# Mutating a minibinder against a Mu transposase domain

A phenylalanine on a short helix of the target lies amid a patch of other aromatic rings and methionines, bordered by charged residues. The target is a Mu transposase domain-containing protein from Bacillaceae, and the binder is a helical minibinder of 87 residues. All structures and binding effects here are computed, and however plausible, none has been measured.

Target sequence: MGTVKPLFPTSRWESREVSKDCFISYLGNKYSVPFRFASQRVKIRVTLEQELEIYDELECIAQHPLISEKAKMSMKAEHFEGIHSAKKRAEAKES

Starting binder: PSERELLEEIKRRIIKVLYEEEEEEKREIRKLEIDSEEILRDIDARFRLKRNLVRNAKSVDEAMMYAEVFLEKNPAIVESLRRLRNQ

The two are predicted to dock like this:
């Protein structure tokens, strides 16, 4: 038996286009992605913890709690930051 | 004030603060005395996106969500908007 079952429940990868407004749609809700990915395609999956993970290739670029309602939005402030501002915020945390 | 008048006032205040934040970011970049054209274009594009989202908000709840997300560095302003909403 050469087949090894995944250690995790079936995580299915789906493709989504990031809008010009930097959101993807999933099950009737919108989830922000970092600004630099506007108008690109990304991969998404839902984890066992009911988190929506968004990937560019091998990099997880965003993570949101999965919204159980409809017509709602989940936004992360860091998705609308520039690289310079993100560095200043990271440095403040380390100090 | 009607719900629409309240929405437009909240939008106006958020957009004003976004312009102020944009100018502050540009000022900080210009202090670095580096070739900053790409960074300044990034700042411009990001703040245009934020303002467009706010302008297109269809409800006070949506506008307040943008305030909570975009203006977290200005908690006093966000609190003033919450008070205006609850007036």

Each mutant is compared with the reference, the best design so far. Mutations are always in the binder.

## 1. I29L and L53Q

I29, in helix 1, has no steady target contact, while L53, in helix 2, packs against the target's D21 and F23. Computed binding goes down sharply, and the model cannot place the mutant reliably. A polar amide may suit the F23 ring poorly, though I29L could contribute.

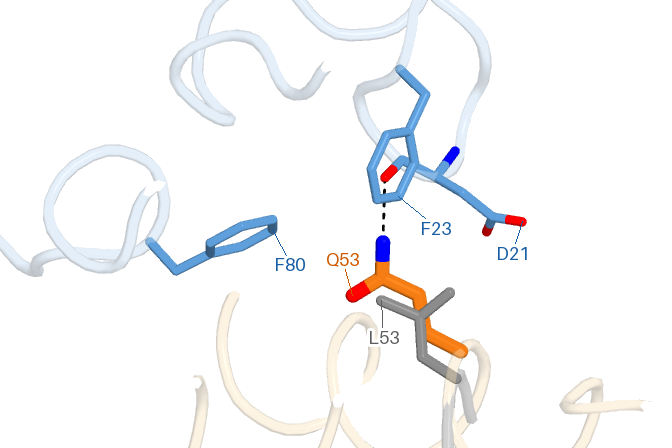
L53Q near target D21, F23 and F80, with the old side chain gray, the new one orange and target residues blue. Throughout, dashed lines are the polar contacts of just the one model drawn; the text goes by what most predictions agree on, which may be fewer bonds.

## 2. L32E

L32, in helix 1, makes no lasting contact with the target. The mutant is superior by the score and becomes the reference. E32 finds no steady partner either, and binder R46 loses its hydrogen bond to the target's F80 backbone, so the contacts do not explain the gain.

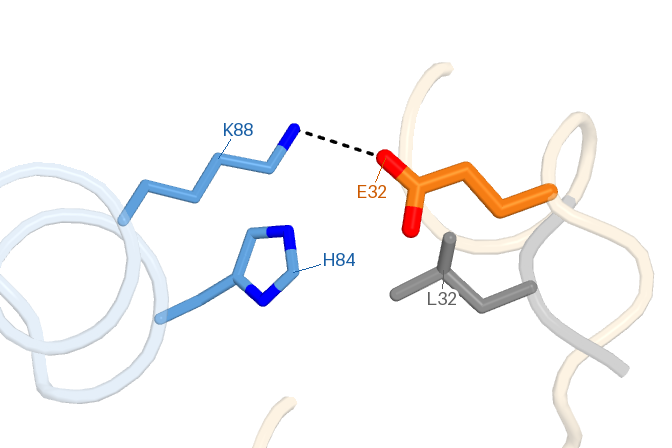
L32E with target H84 and K88.

## 3. M65Q and Y66T

Both helix 3 residues rest against the target's M73 and M75. Computed binding goes up, and both mutations are carried forward. Q65 preserves the packing and adds a hydrogen bond to the M73 backbone, while T66 has no steady contact. Elsewhere, binder E32 hydrogen-bonds to target H84, and binder L53 reaches target F80. Glutamine plausibly suits a loop offering both greasy side chains and free backbone groups, but neither mutation is isolated.

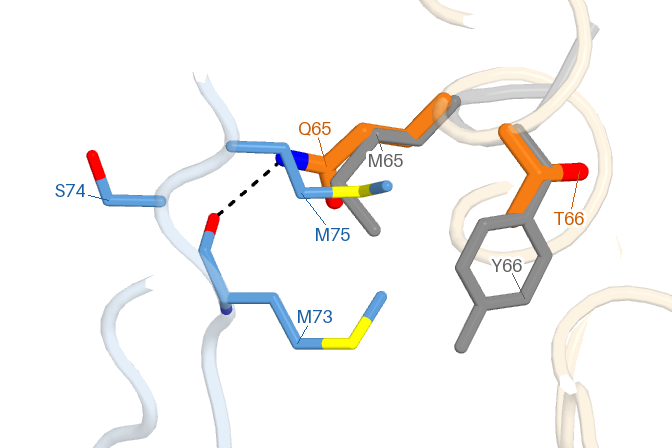
M65Q and Y66T with target M73, S74 and M75.

## 4. E32R and D42E

In the reference, E32 hydrogen-bonds to target H84 and forms a salt bridge with K88. D42, in helix 2, packs against target I83 and hydrogen-bonds to its backbone. The score is about level, so the reference stays. R32 loses its partners, E42 only grazes target F35, G82 and I83, and binder E38 and I39 leave I83. These edge contacts appear dispensable.

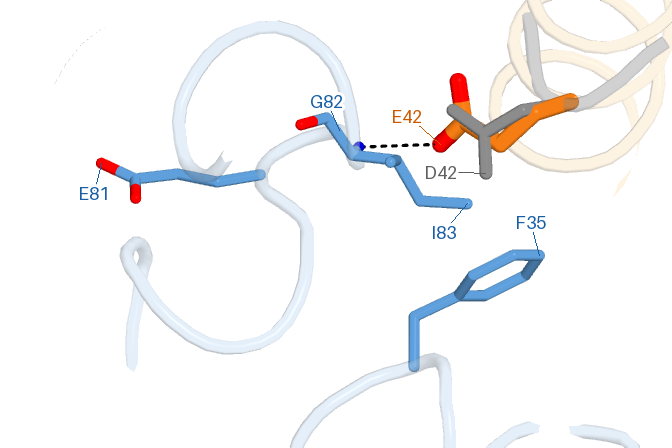
D42E with target F35, E81, G82 and I83.

## 5. L53V and Q65L

L53 touches target D21, F23 and F80, and Q65 holds the M73 backbone while lying against M73 and M75. Computed binding hardly moves, and neither mutation is kept. V53 retains D21 and F23, and L65 retains both methionines without the hydrogen bond. Binder N56 gains a hydrogen bond to D21 as contacts with target I83 and H84 fade. Nonpolar packing may suffice at both positions.

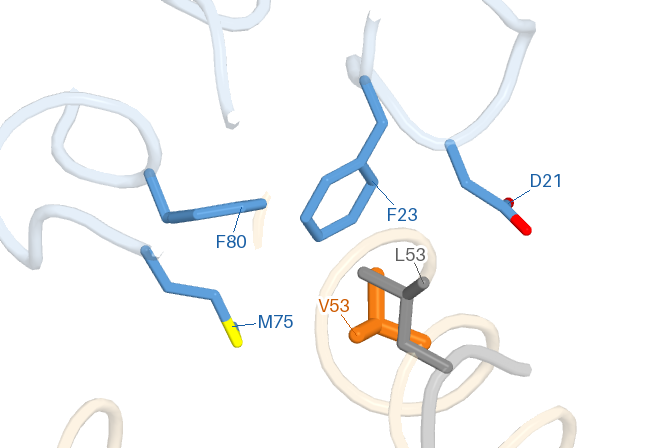
L53V with target D21, F23, M75 and F80.

## 6. A67L and V69M

In helix 3, A67 has no steady target contact, and V69 nestles against target M75 and A77. By the model, this mutant is far less likely to bind. No dependable pose emerges. Methionine may be too long for the valine's space, although A67L could also disturb the binder's fold.

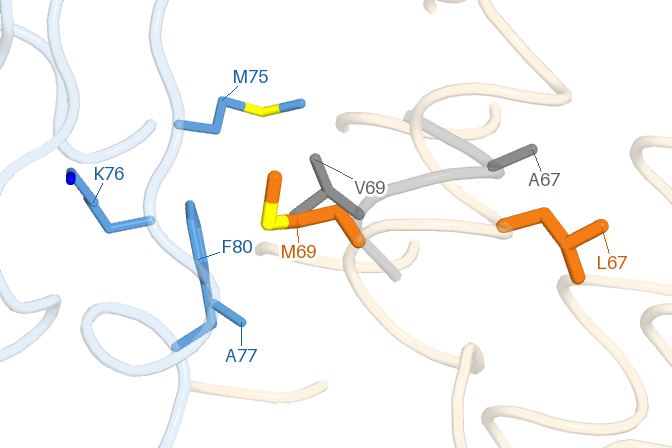
V69M and A67L with target M75, K76, A77 and F80.

## 7. V69H

The valine that meets target M75 and A77 now changes alone. The mutant is greatly inferior by the score, and its placement is uncertain. A larger, polar ring probably fits badly into this small nonpolar space.

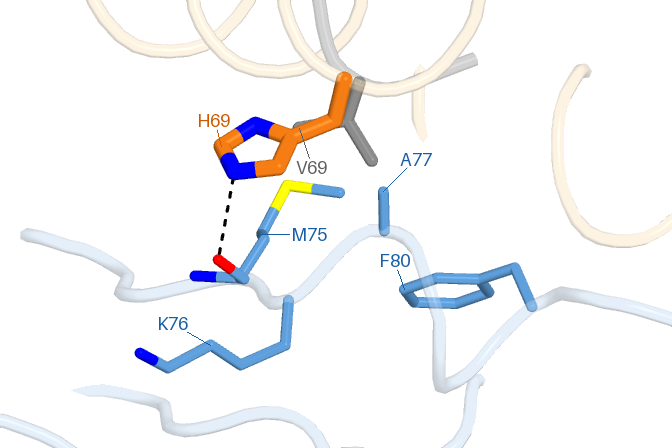
V69H with target M75, K76, A77 and F80.

## 8. E32R and Q65N

E32 pairs with target H84 and K88, while Q65 engages M73 and M75. Computed binding goes down. R32 hydrogen-bonds to H84, but N65 barely reaches the methionines and loses the backbone bond. Binder E38 and D42 also release target I83. Since E32R was tolerated in mutant 4, the shorter asparagine is the likelier cause.

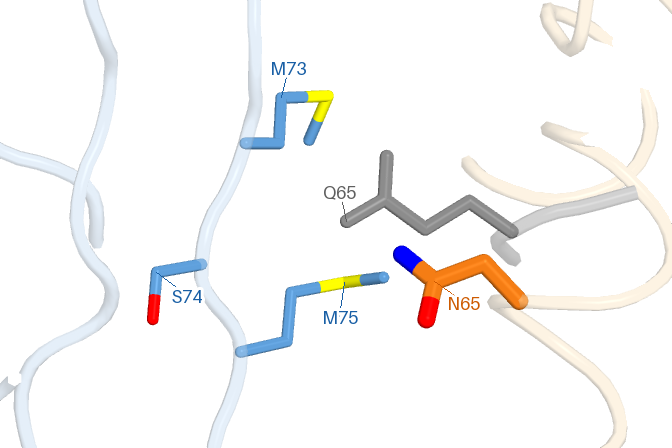
Q65N with target M73, S74 and M75.

## 9. R46W and V69Y

R46, in helix 2, lies along target F35, E81 and G82, and V69 contacts M75 and A77. The mutant is much less likely to bind, by the model, which settles on no clear pose. Either bulky ring could crowd the interface, and tyrosine fits the pattern of poorly tolerated larger residues at 69.

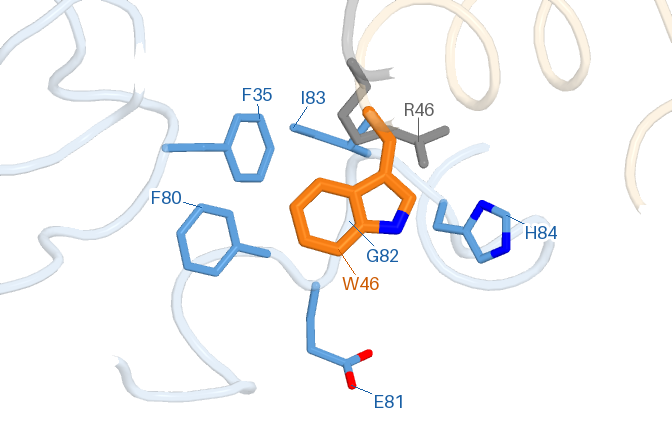
R46W with target F35, F80, E81, G82, I83 and H84.

## 10. Q65R

Q65 packs against target M73 and M75 and hydrogen-bonds to the M73 backbone. With arginine there, computed binding drops steeply. R65 makes no steady contact. As leucine was tolerated in mutant 5, lost packing or the added charge probably matters more than the missing hydrogen bond.

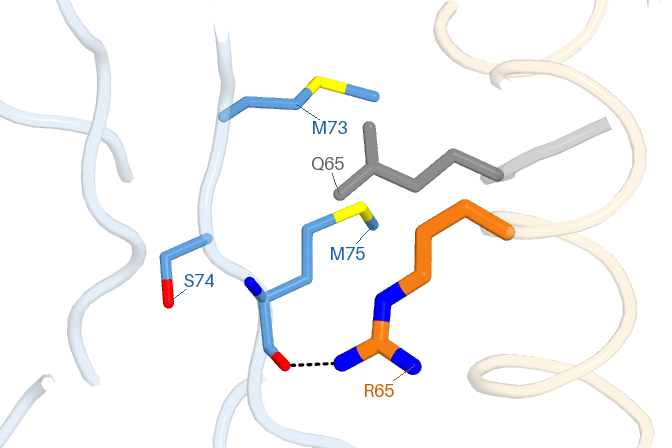
Q65R with target M73, S74 and M75.

## 11. I34M and E38I

I34, in a binder loop, brushes target H84, and E38, in helix 2, leans on target I83. By the score, the pair is inferior. M34 remains marginal, I38 loses the contact, and binder I39 and D42 also leave I83. Other mutants shed these contacts harmlessly, so the cause is unclear.

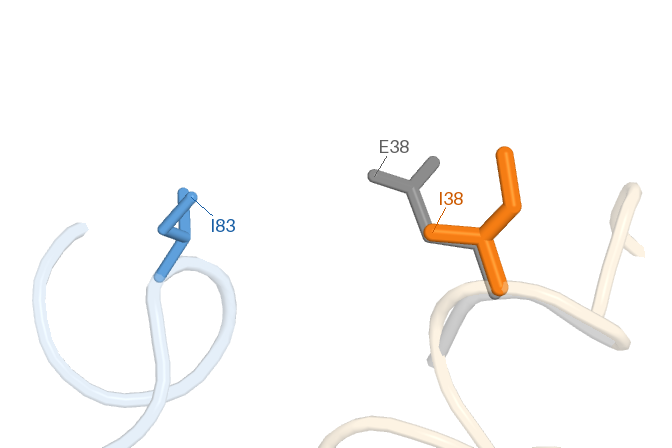
E38I with target I83.

## 12. I34L

This mutation alters only the loop residue that skims target H84. The model finds binding about as likely as before, and the reference stands. L34 makes the same faint contact, while binder I39 slips off target I83. A conservative swap at the rim seems to matter little.

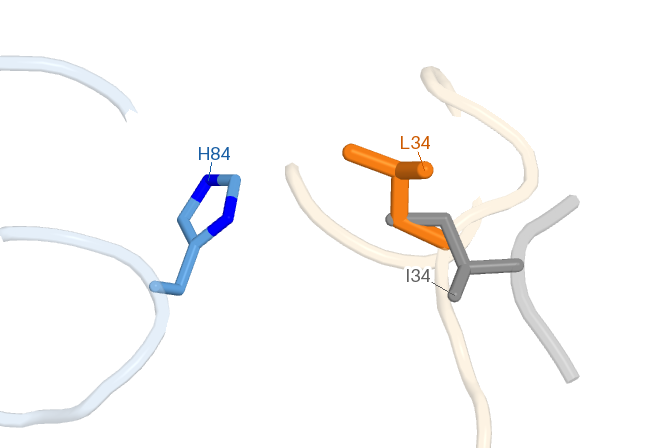
I34L with target H84.

## 13. F70D

F70, in helix 3, packs against target M75 and F80. Computed binding falls heavily, with no trustworthy pose. Aspartate removes a broad hydrophobic surface and would put a charge among nonpolar groups, both likely costly.

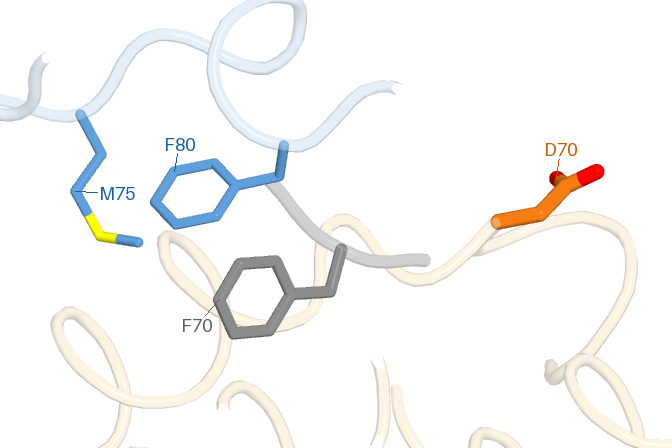
F70D laid onto the reference pose, with target M75 and F80.

## 14. R46M and V69M

R46 contacts target F35, E81 and G82, and V69 sits against M75 and A77. This mutant is far inferior by the score and cannot be docked with confidence. V69M is shared with mutant 6, which makes it the main suspect, though it is never tested alone.

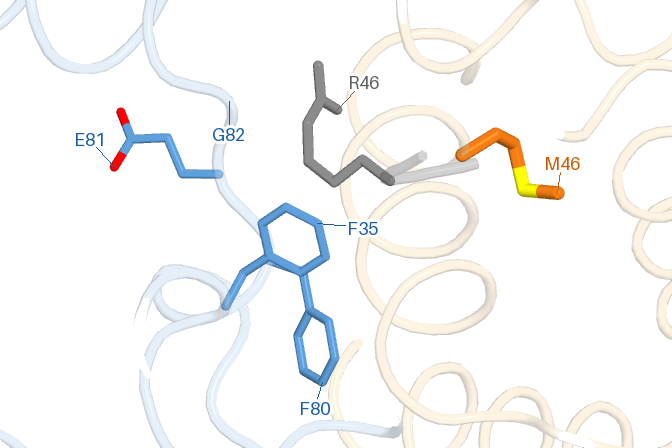
R46M laid onto the reference pose, with target F35, F80, E81 and G82.

## 15. R46K and F70G

R46 runs past target F35, E81 and G82, while F70 covers M75 and F80. The modelled likelihood of binding is much lower. K46 still packs, against F35, F80 and E81, but G70 has no steady contact. Binder V69 reaches F80, and contacts with target I83 and H84 are lost. Losing the ring probably dominates, and glycine may also loosen the helix.

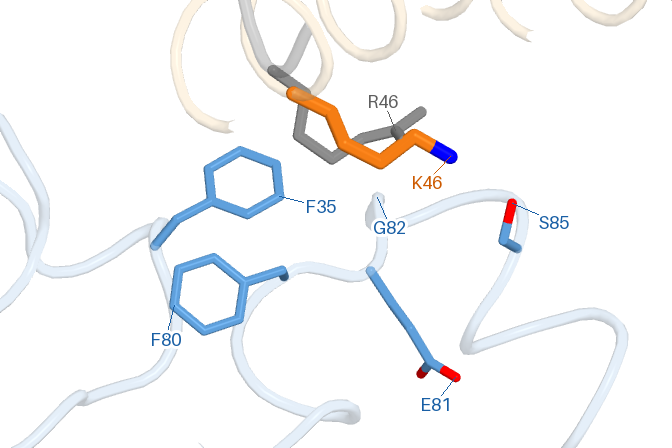
R46K with target F35, F80, E81, G82 and S85.

## 16. D42H and R46I

D42 holds target I83, and R46 lies against F35, E81 and G82. Computed binding is essentially unchanged, so the reference is retained. H42 has no steady partner, whereas I46 packs against F35, F80 and E81. Binder K50 gains target F80, F70 loses M75, and E38 and I39 leave I83. Position 46 apparently can do without a positive charge.

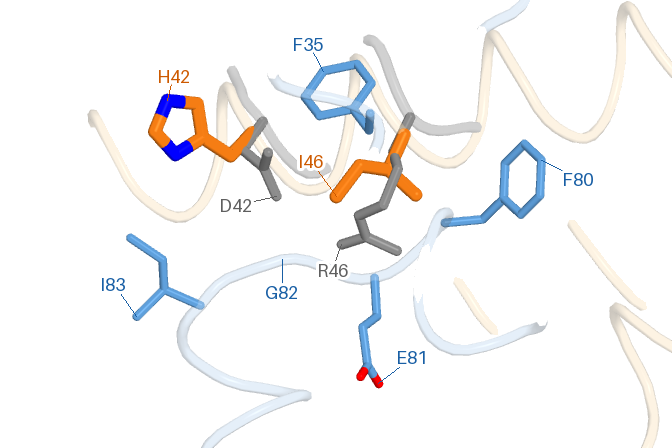
R46I and D42H with target F35, F80, E81, G82 and I83.

## 17. R46F and Q65E

R46 sits by target F35, E81 and G82, and Q65 by M73 and M75. The score marks this mutant as far inferior, and no reliable complex is predicted. The ring may crowd F35, or glutamate may suffer because it is charged and cannot donate glutamine's hydrogen bond. The two effects cannot be separated.

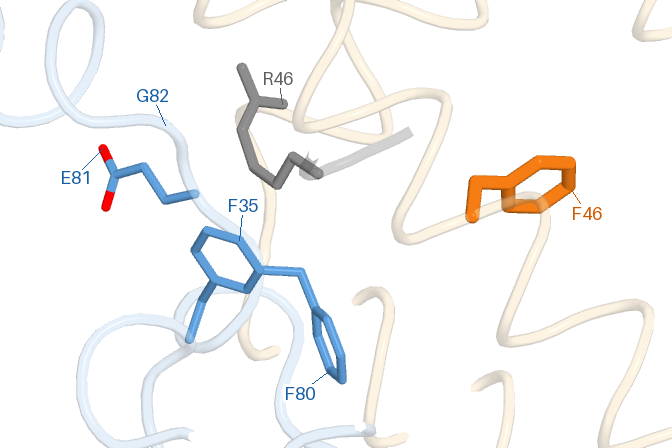
R46F laid onto the reference pose, with target F35, F80, E81 and G82.

## 18. F70L and E72W

F70 spans target M75 and F80, while E72, in a binder loop, just grazes A77. The model rates the mutant less likely to bind. The pose shifts, with L70 keeping only F80 and W72 packing against and hydrogen-bonding to target E81. Contacts with I83 and H84 are lost. The tryptophan's new contacts may not make up for the smaller side chain at 70.

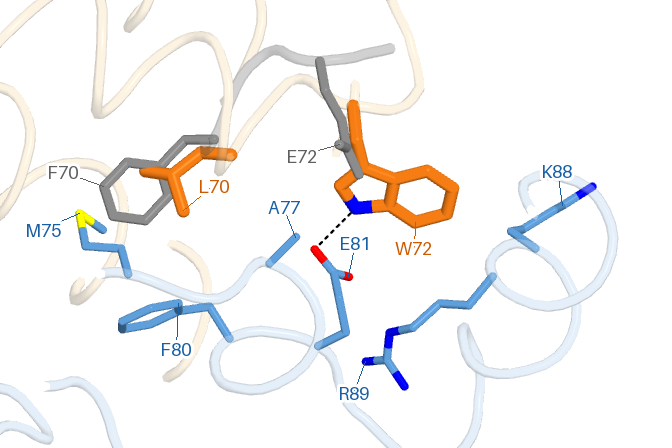
E72W and F70L with target M75, A77, F80, E81, K88 and R89.

## 19. L49I and K50M

In helix 2, L49 packs against target D21, F35 and F80, and K50 lightly touches F80. Computed binding goes up, making this the new reference. I49 keeps D21 and F35, and M50 stays marginal. Binder D42 gains target F35, N56 hydrogen-bonds to D21, and I39 leaves I83. Helix 2 may seat slightly differently, but neither mutation can be credited alone.

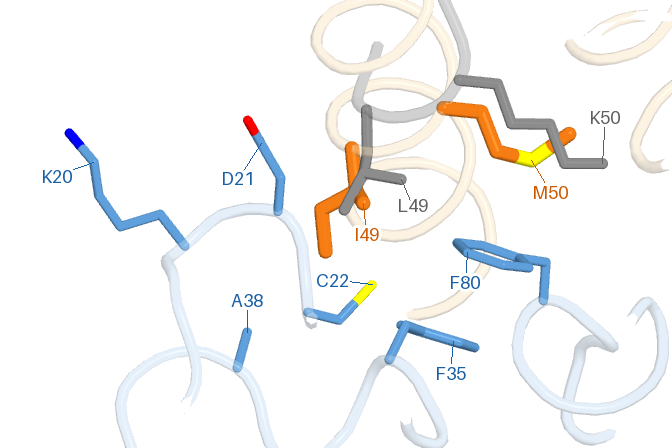
L49I and K50M with target K20, D21, C22, F35, A38 and F80.

## The final design

Mutant 19 is the best overall, carrying L32E, M65Q, Y66T, L49I and K50M. It is far superior to the start by the score, and its interface is predicted with confidence.

Final binder: PSERELLEEIKRRIIKVLYEEEEEEKREIRKEEIDSEEILRDIDARFRIMRNLVRNAKSVDEAMQTAEVFLEKNPAIVESLRRLRNQ

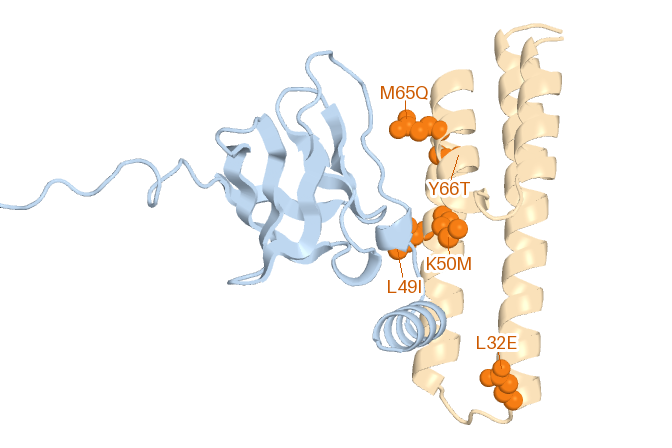
The final complex, with the target pale blue, the binder pale orange and side chains that differ from the start as orange spheres.

## What the target wants

The predictions favor nonpolar cover for the target's F23, F35, M73, M75, A77 and F80. On binder helix 3, that means a small valine at 69 and phenylalanine at 70. Position 65 suits an uncharged side chain long enough to lie against the methionines, with glutamine preferred in the final design and leucine tolerated. On helix 2, the predictions favor aliphatic residues at 49 and 53, and arginine or isoleucine at 46. Rim contacts with target I83, H84 and K88 appear more negotiable.

The predictions argue against larger residues at 69, smaller or charged ones at 70, and arginine at 65. Asparagine or glutamate at 65, aromatic rings at 46 and glutamine at 53 also look unfavorable, though each is seen only alongside another mutation.